The site on this PqqD family protein from Bacteroidota poses a mixed chemical problem. Its largely helical surface sets aromatic and aliphatic side chains among charges of both signs, so an antibody Fv has to cover greasy patches while accommodating the polar groups beside them. All structures here are models, and whether an edit strengthens, weakens or maintains binding is decided by calculation, not measurement.

Target: MKLRKDLMLRNLGDEYVIIDPEQDMIDMSKVYTLNETAAFLWRELQGEEFSVATVTEVLLTYYNVDRAIAEADALRLVQDFERQGLLTE

Starting Fv: VH: EVQLVESGGGLVQPGGSLRLSCAASGFTISGYFMHWVRQAPGKGLEWVASINVGDGSTSYADSVKGRFTISADTSKNTAYLQMNSLRAEDTAVYYCARSGGGSPRYQEKGLFHYWGQGTLVTVSS VL: DIQMTQSPSSLSASVGDRVTITCRASQSILKALAWYQQKPGKAPKLLIYSADRLQSGVPSRFSGSRSGTDFTLTISSLQPEDFATYYCQQGRSNPLTFGQGTKVEIK

Predicted complex (target, then binder):
Amino acid sequence: MKLRKDLMLRNLGDEYVIIDPEQDMIDMSKVYTLNETAAFLWRELQGEEFSVATVTEVLLTYYNVDRAIAEADALRLVQDFERQGLLTE
Amino acid sequence: EVQLVESGGGLVQPGGSLRLSCAASGFTISGYFMHWVRQAPGKGLEWVASINVGDGSTSYADSVKGRFTISADTSKNTAYLQMNSLRAEDTAVYYCARSGGGSPRYQEKGLFHYWGQGTLVTVSS
Amino acid sequence: DIQMTQSPSSLSASVGDRVTITCRASQSILKALAWYQQKPGKAPKLLIYSADRLQSGVPSRFSGSRSGTDFTLTISSLQPEDFATYYCQQGRSNPLTFGQGTKVEIK
């Protein structure tokens, strides 16, 4: 799977948001927000073919985290990206 | 402002012991990995030890295993390196370093974002 | 263990030159690589982390890149204050390891 290339990541201080630059107005009730770890993953996965296993290995490489926790979080992140329309299809 | 201040370096005879301290300010060490990195005179950088301050887990370079112990005291916001059975090849400037930021669940581990000024340890042979 | 092979060991360049320093990992480290600058008598300073992320307060003439296990630090226009030794370091697995360093001398 791949991330959409037509979206932008913006740092709003305490959190990050994914925005569609083609929109005239940002609806804050529909903004896709990422914490710092998810924003890091967004940047690392740009342009890459990836899977849940790919995300898991990135987390284990950069962070001290149990594999089981990383696997669960990676699955949840991918499911959230699919649900929010952030993947190419 | 993040600051790391090492102390406790000095001259010691082979087989002796020394304890280094790394006093941290501008952050609470419990959320980070703390590291010791050394540099022999005129040489490159060598990783020595790391501690995950949150869970107390430690790791060591093979050259120091069994002789050196890294620890932390969160009440004093200070990391330590206990060095026993010192050898001439342990002569170096010892730097304290901190990992990058992160969340409690996702602590960054393997890169050295902030460094202290270093403290010199000389082991006379 | 992951070995970091850095080249060149030293170089001389003029102010304004484009300088590149390379570092090769003996096995995959993904993007878990940092570049440090160290001036004589001073502690190392982080320039680049995660292979290509510029640390806060570092001038934009510094950049990092990755191709597989090959990593490059680039100084786009060398300045007099860039006289230093540069180290790469992998952060993927213990033991954490450094390249041997590259001494940059200004002509």

Numbering is sequential along each chain. Binder residues carry VH or VL, and unprefixed residues are the target's.

## Trial 1: VH 107 and VL 31

Q to L at VH position 107, with K to Y at VL position 31, is predicted to diminish binding. Originally, VH Q107 hydrogen-bonds to N64 backbone to backbone, while VL K31 lies against E44 and bonds to Y62 through its main chain. The variant cannot be placed reliably, leaving the cause open. The starting design remains the current lead.

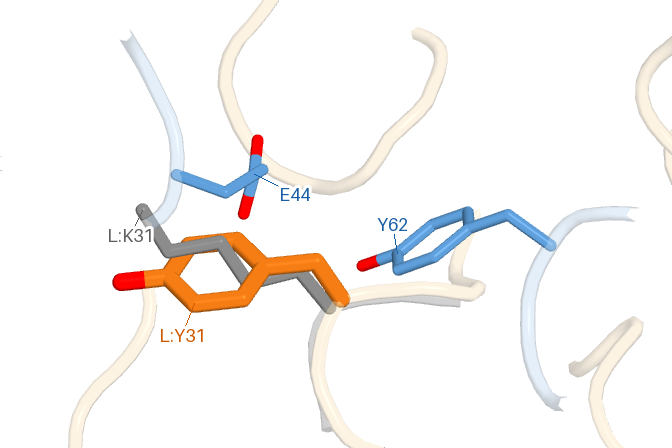
K to Y at VL position 31 near E44 and Y62, overlaid on the earlier pose, with the old side chain gray, the new one orange and the target blue. In every panel, a dashed line is a polar contact in that particular model; a bond that most other predictions lack is treated as absent in the text.

## Trial 2: VH 106 and VL 92

With Y to M at VH position 106 and R to Q at VL position 92, predicted affinity falls. VH Y106, in CDR-H3, nestles among T37, L59, Y63 and V65 and hydrogen-bonds to D73; VL R92 touches T61. Methionine lacks both ring and hydroxyl, but the new pose is too uncertain to blame either edit. Neither is kept.

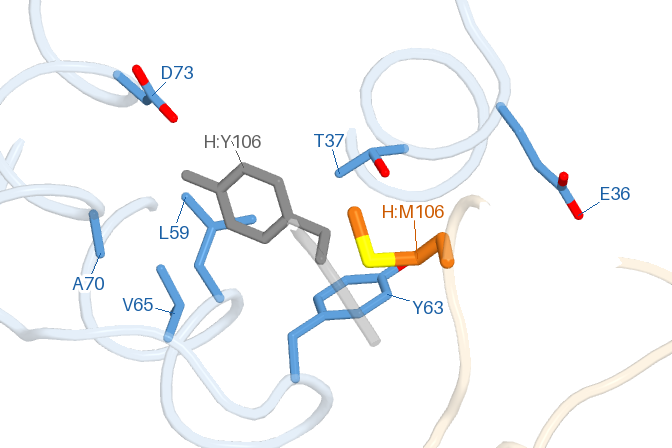
Y to M at VH position 106, overlaid on the earlier pose, among T37, L59, Y63, V65 and D73.

## Trial 3: VH 108 and VL 53

After E to R at VH position 108 and R to Y at VL position 53, the Fv is predicted to bind more tightly. Both old residues sat near like charges: VH E108 by E36, and VL R53 by R43. Now VH R108 keeps the contact with Y63, hydrogen-bonds to it and reaches F40, while VL Y53 in CDR-L2 rests on F40 and R43. Less repulsion and better coverage of F40 probably outweigh VL L30 leaving T61. The pair becomes the current lead.

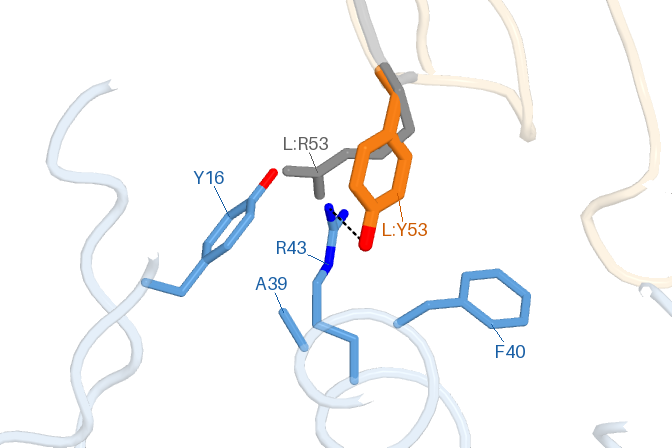
R to Y at VL position 53 beside F40 and R43, with the old binder overlaid on the new pose.

## Trial 4: VH 102

G to S at VH position 102 leaves predicted affinity essentially unchanged. The glycine's backbone hydrogen bond to E36 disappears and serine finds no lasting partner, suggesting that this bond contributes little here. Glycine stays.

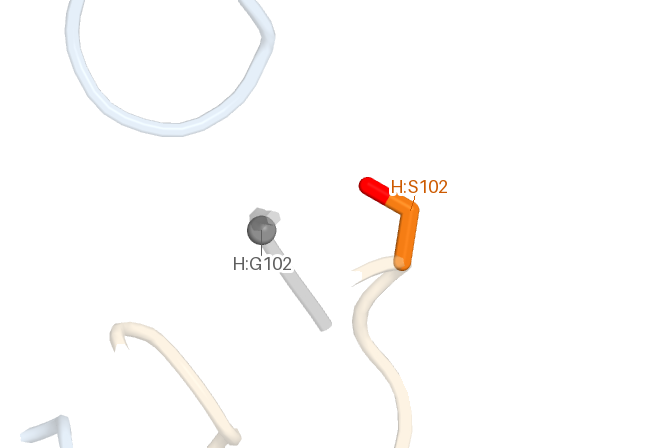
G to S at VH position 102, with no target residue near enough to draw.

## Trial 5: VH 108 and VL 53

Predicted affinity falls sharply with R to I at VH position 108 and Y to R at VL position 53. VH I108 touches only Y63, and VL R53 again faces the positive R43. Both positions lose F40, and VH K109 slips off Y62. A new salt bridge from VL R66 to E44 apparently cannot compensate, and the pair is discarded.

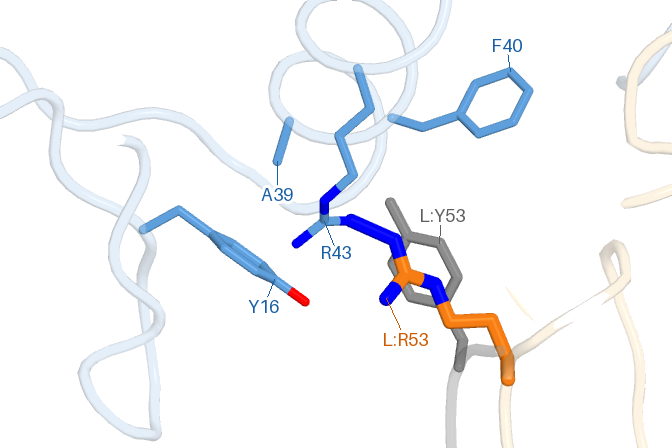
Y to R at VL position 53, with Y16, A39, F40 and R43.

## Trial 6: VL 31 and VL 52

K to S at VL position 31, plus D to Y at VL position 52, is predicted to diminish binding. The salt bridges from VL K31 to E44 and VL D52 to R43 give way to a hydrogen bond and a packing contact, respectively, and VH R108 loses F40. These neighboring target charges seem to prefer opposite charges to neutral partners. Both original residues stay.

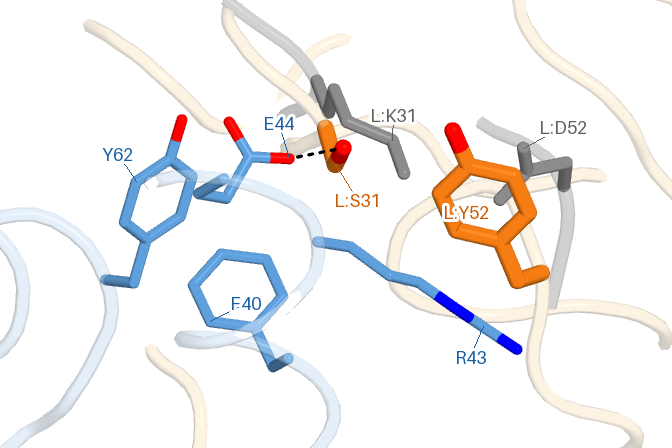
K to S at VL position 31 and D to Y at VL position 52, near R43, E44 and Y62.

## Trial 7: VH 33

With F to L at VH position 33, predicted affinity holds about steady. Either side chain leans on N64 from CDR-H1, so the ring appears unnecessary. The current lead keeps phenylalanine.

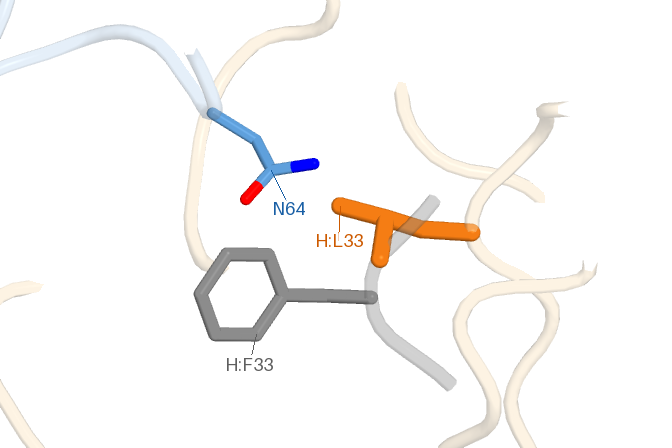
F to L at VH position 33, next to N64.

## Trial 8: VH 105

R to V at VH position 105 is predicted to preserve binding. Arginine contacts I69 and forms a salt bridge with D73, but also sits near R76; valine only grazes N64, V65 and I69. Attraction and repulsion may roughly cancel for arginine, which is retained.

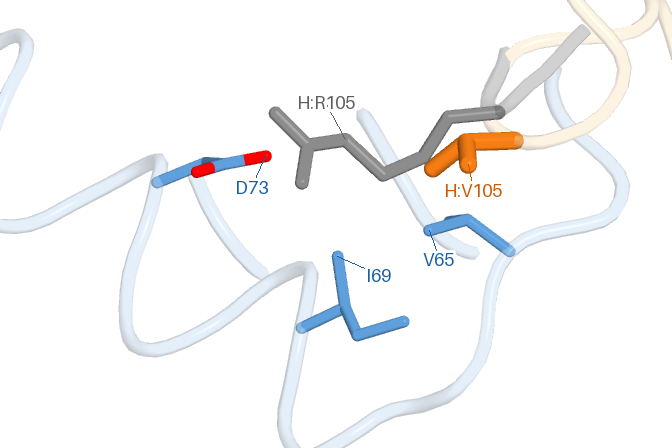
R to V at VH position 105, near V65, I69 and D73.

## Trial 9: VH 108

R to W at VH position 108 is predicted to boost binding. Tryptophan gives up the hydrogen bond to Y63 but packs against Y62 as well as F40 and Y63. A broad, flat indole plausibly fills this aromatic cluster better than a flexible charged chain. This variant is now the current lead.

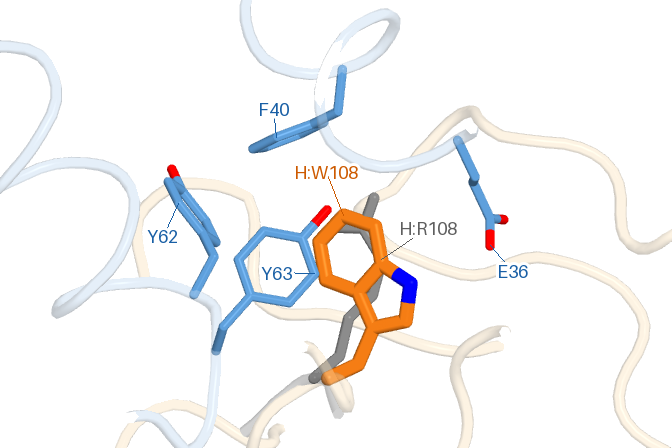
R to W at VH position 108, among F40, Y62 and Y63.

## Trial 10: VH 102 and VH 106

Given G to V at VH position 102 and Y to L at VH position 106, the Fv is predicted to bind more weakly. VH V102 reaches N35, where glycine only brushed E36. VH L106 keeps T37, Y63 and V65 but loses L59 and D73, and VH R105 lets go of I69 and D73. These losses seem to exceed the new hydrogen bonds from VH W108 to E36 and VL Y53 to the F40 backbone. Neither edit carries forward.

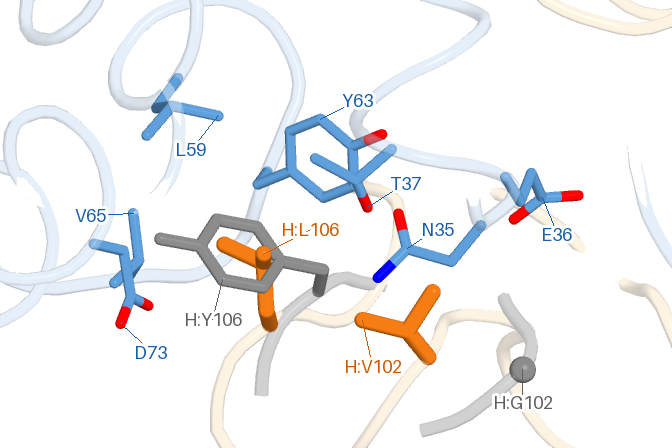
G to V at VH position 102 and Y to L at VH position 106, with N35, T37, L59, Y63 and D73.

## Trial 11: VL 49 and VL 53

Predicted affinity falls with Y to T at VL position 49 and Y to S at VL position 53. The framework residue VL Y49 hydrogen-bonds to E36, which threonine appears too short to reach. VL S53 leaves F40 and scarcely meets R43, although VL S50 picks up F40. Both tyrosines stay.

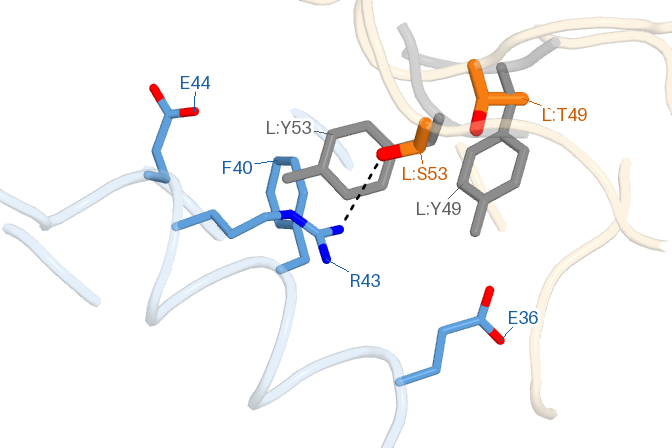
Y to T at VL position 49 and Y to S at VL position 53, near E36, F40 and R43.

## Trial 12: VH 109

K to A at VH position 109 is predicted to diminish binding greatly. Lysine runs along T61, Y62, Y63 and N64 and hydrogen-bonds to the L60 backbone. Alanine keeps just the main-chain bond to Y62 and contact with Y63. The long chain and its terminal amine probably both matter, and lysine is kept.

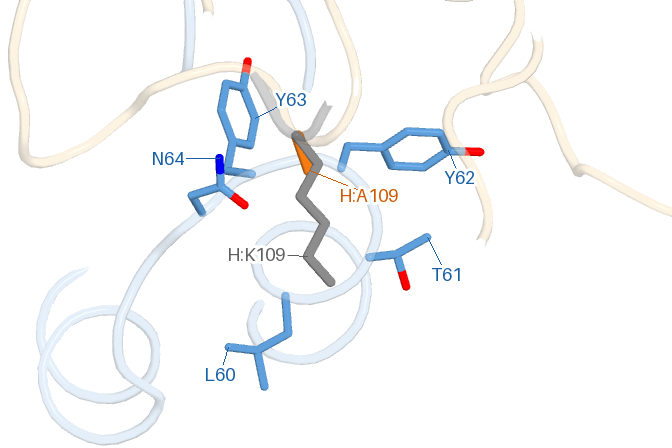
K to A at VH position 109, alongside L60 through N64.

## Trial 13: VH 108

With W to V at VH position 108, predicted affinity falls steeply. No dependable pose emerges, but valine is presumably too small to span F40, Y62 and Y63 as the indole does. Tryptophan stays.

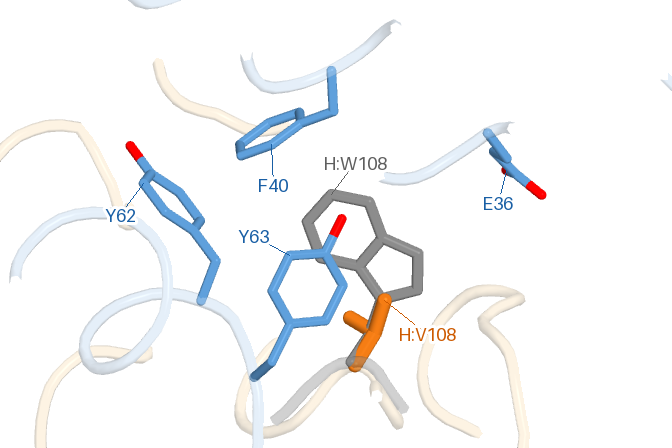
W to V at VH position 108, with F40, Y62 and Y63.

## Trial 14: VH 106 and VH 110

After Y to Q at VH position 106 and G to D at VH position 110, the Fv is predicted to bind much more weakly. The pose is unresolved. Glutamine may suit the greasy surroundings of VH Y106 poorly, or replacing VH G110, which has no consistent target contact, may distort the loop. Both edits are dropped.

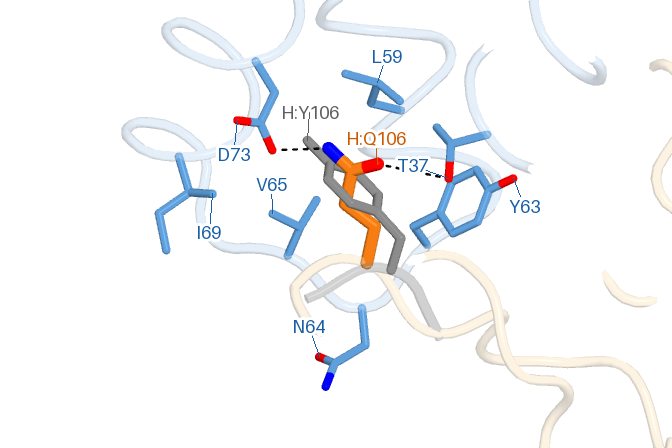
Y to Q at VH position 106, among T37, L59, Y63, V65 and D73.

## Trial 15: VH 106 and VH 107

Y to F at VH position 106, with Q to N at VH position 107, is predicted to diminish binding severely. Phenylalanine lacks the hydroxyl that bonds to D73, and asparagine shortens the residue whose backbone pairs with N64. Without a trustworthy pose or separate edits, the blame cannot be divided. The current lead stands.

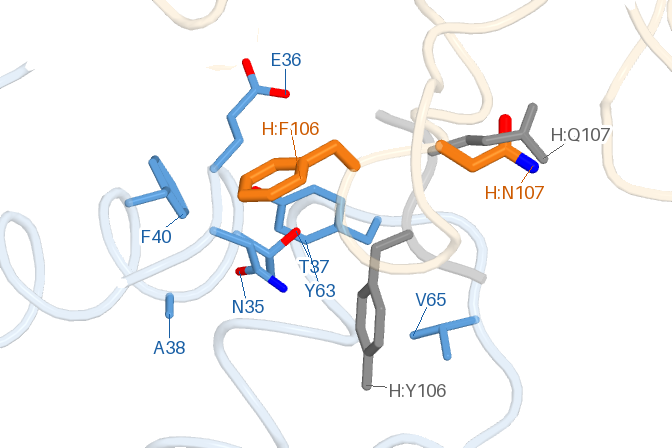
Y to F at VH position 106 and Q to N at VH position 107, overlaid on the earlier pose, near T37, Y63 and V65.

## Trial 16: VH 107

Predicted affinity falls sharply with Q to I at VH position 107. The backbone hydrogen bond to N64 survives, so the contacts do not explain the loss. Glutamine may help shape CDR-H3, and it stays.

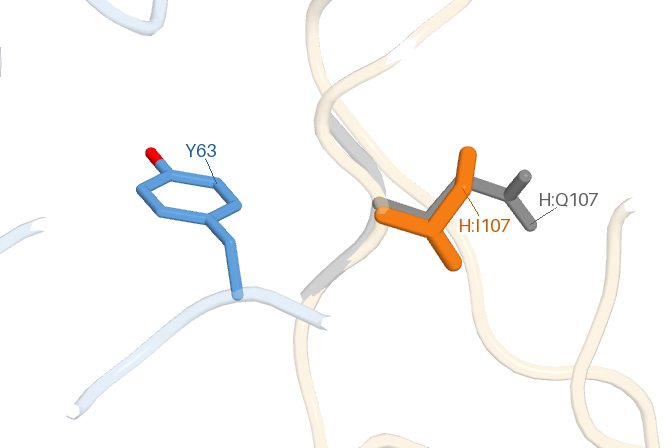
Q to I at VH position 107, beside Y63.

## Trial 17: VH 101 and VL 53

G to R at VH position 101, with Y to W at VL position 53, is predicted to boost binding. VH R101 only skims E36, as glycine did. VL W53 keeps F40, trades R43 for A39 and Y16, and hydrogen-bonds to Y16. Meanwhile, VH G102 gains backbone hydrogen bonds to E36 and T37, and VH R105 leaves I69. The larger ring and a better-seated loop could both contribute, and both edits are kept.

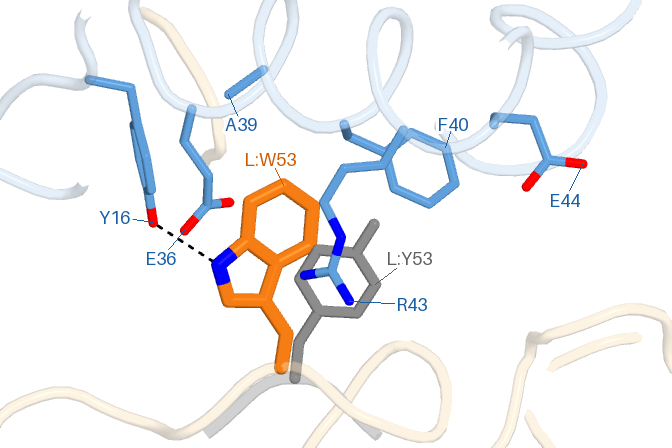
Y to W at VL position 53, with Y16, A39, F40 and R43.

## What the target wants

The best design carries VH R101, VH W108 and VL W53. It has a confidently modelled interface and is predicted to bind far more tightly than the starting Fv.

Final Fv: VH: EVQLVESGGGLVQPGGSLRLSCAASGFTISGYFMHWVRQAPGKGLEWVASINVGDGSTSYADSVKGRFTISADTSKNTAYLQMNSLRAEDTAVYYCARSGRGSPRYQWKGLFHYWGQGTLVTVSS VL: DIQMTQSPSSLSASVGDRVTITCRASQSILKALAWYQQKPGKAPKLLIYSADWLQSGVPSRFSGSRSGTDFTLTISSLQPEDFATYYCQQGRSNPLTFGQGTKVEIK

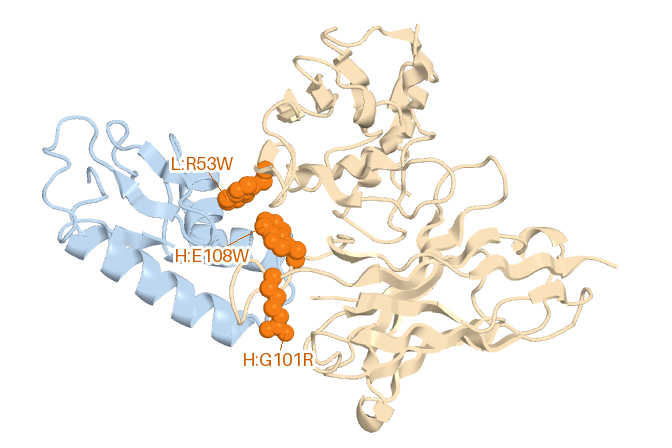
The final complex, with the target pale blue, the binder pale orange and the changed side chains as orange spheres.

The predictions favor large aromatics around F40: tryptophan at VH 108, extending to Y62 and Y63, and tyrosine or tryptophan at VL 53. They also favor lysine at VH 109, reaching the L60 backbone, and glutamine at VH 107, for reasons the contacts leave unclear.

On the evidence of paired edits only, they favor tyrosine at VH 106 for its hydrophobic packing and bond to D73, tyrosine at VL 49 for E36, and the salt bridges from VL K31 to E44 and VL D52 to R43. VH 33 tolerates leucine, VH 102 serine and VH 105 valine.

The models argue against a negative charge at VH 108 near E36, a positive one at VL 53 near R43, small side chains at VH 108, VH 109 or VL 53, and isoleucine at VH 107.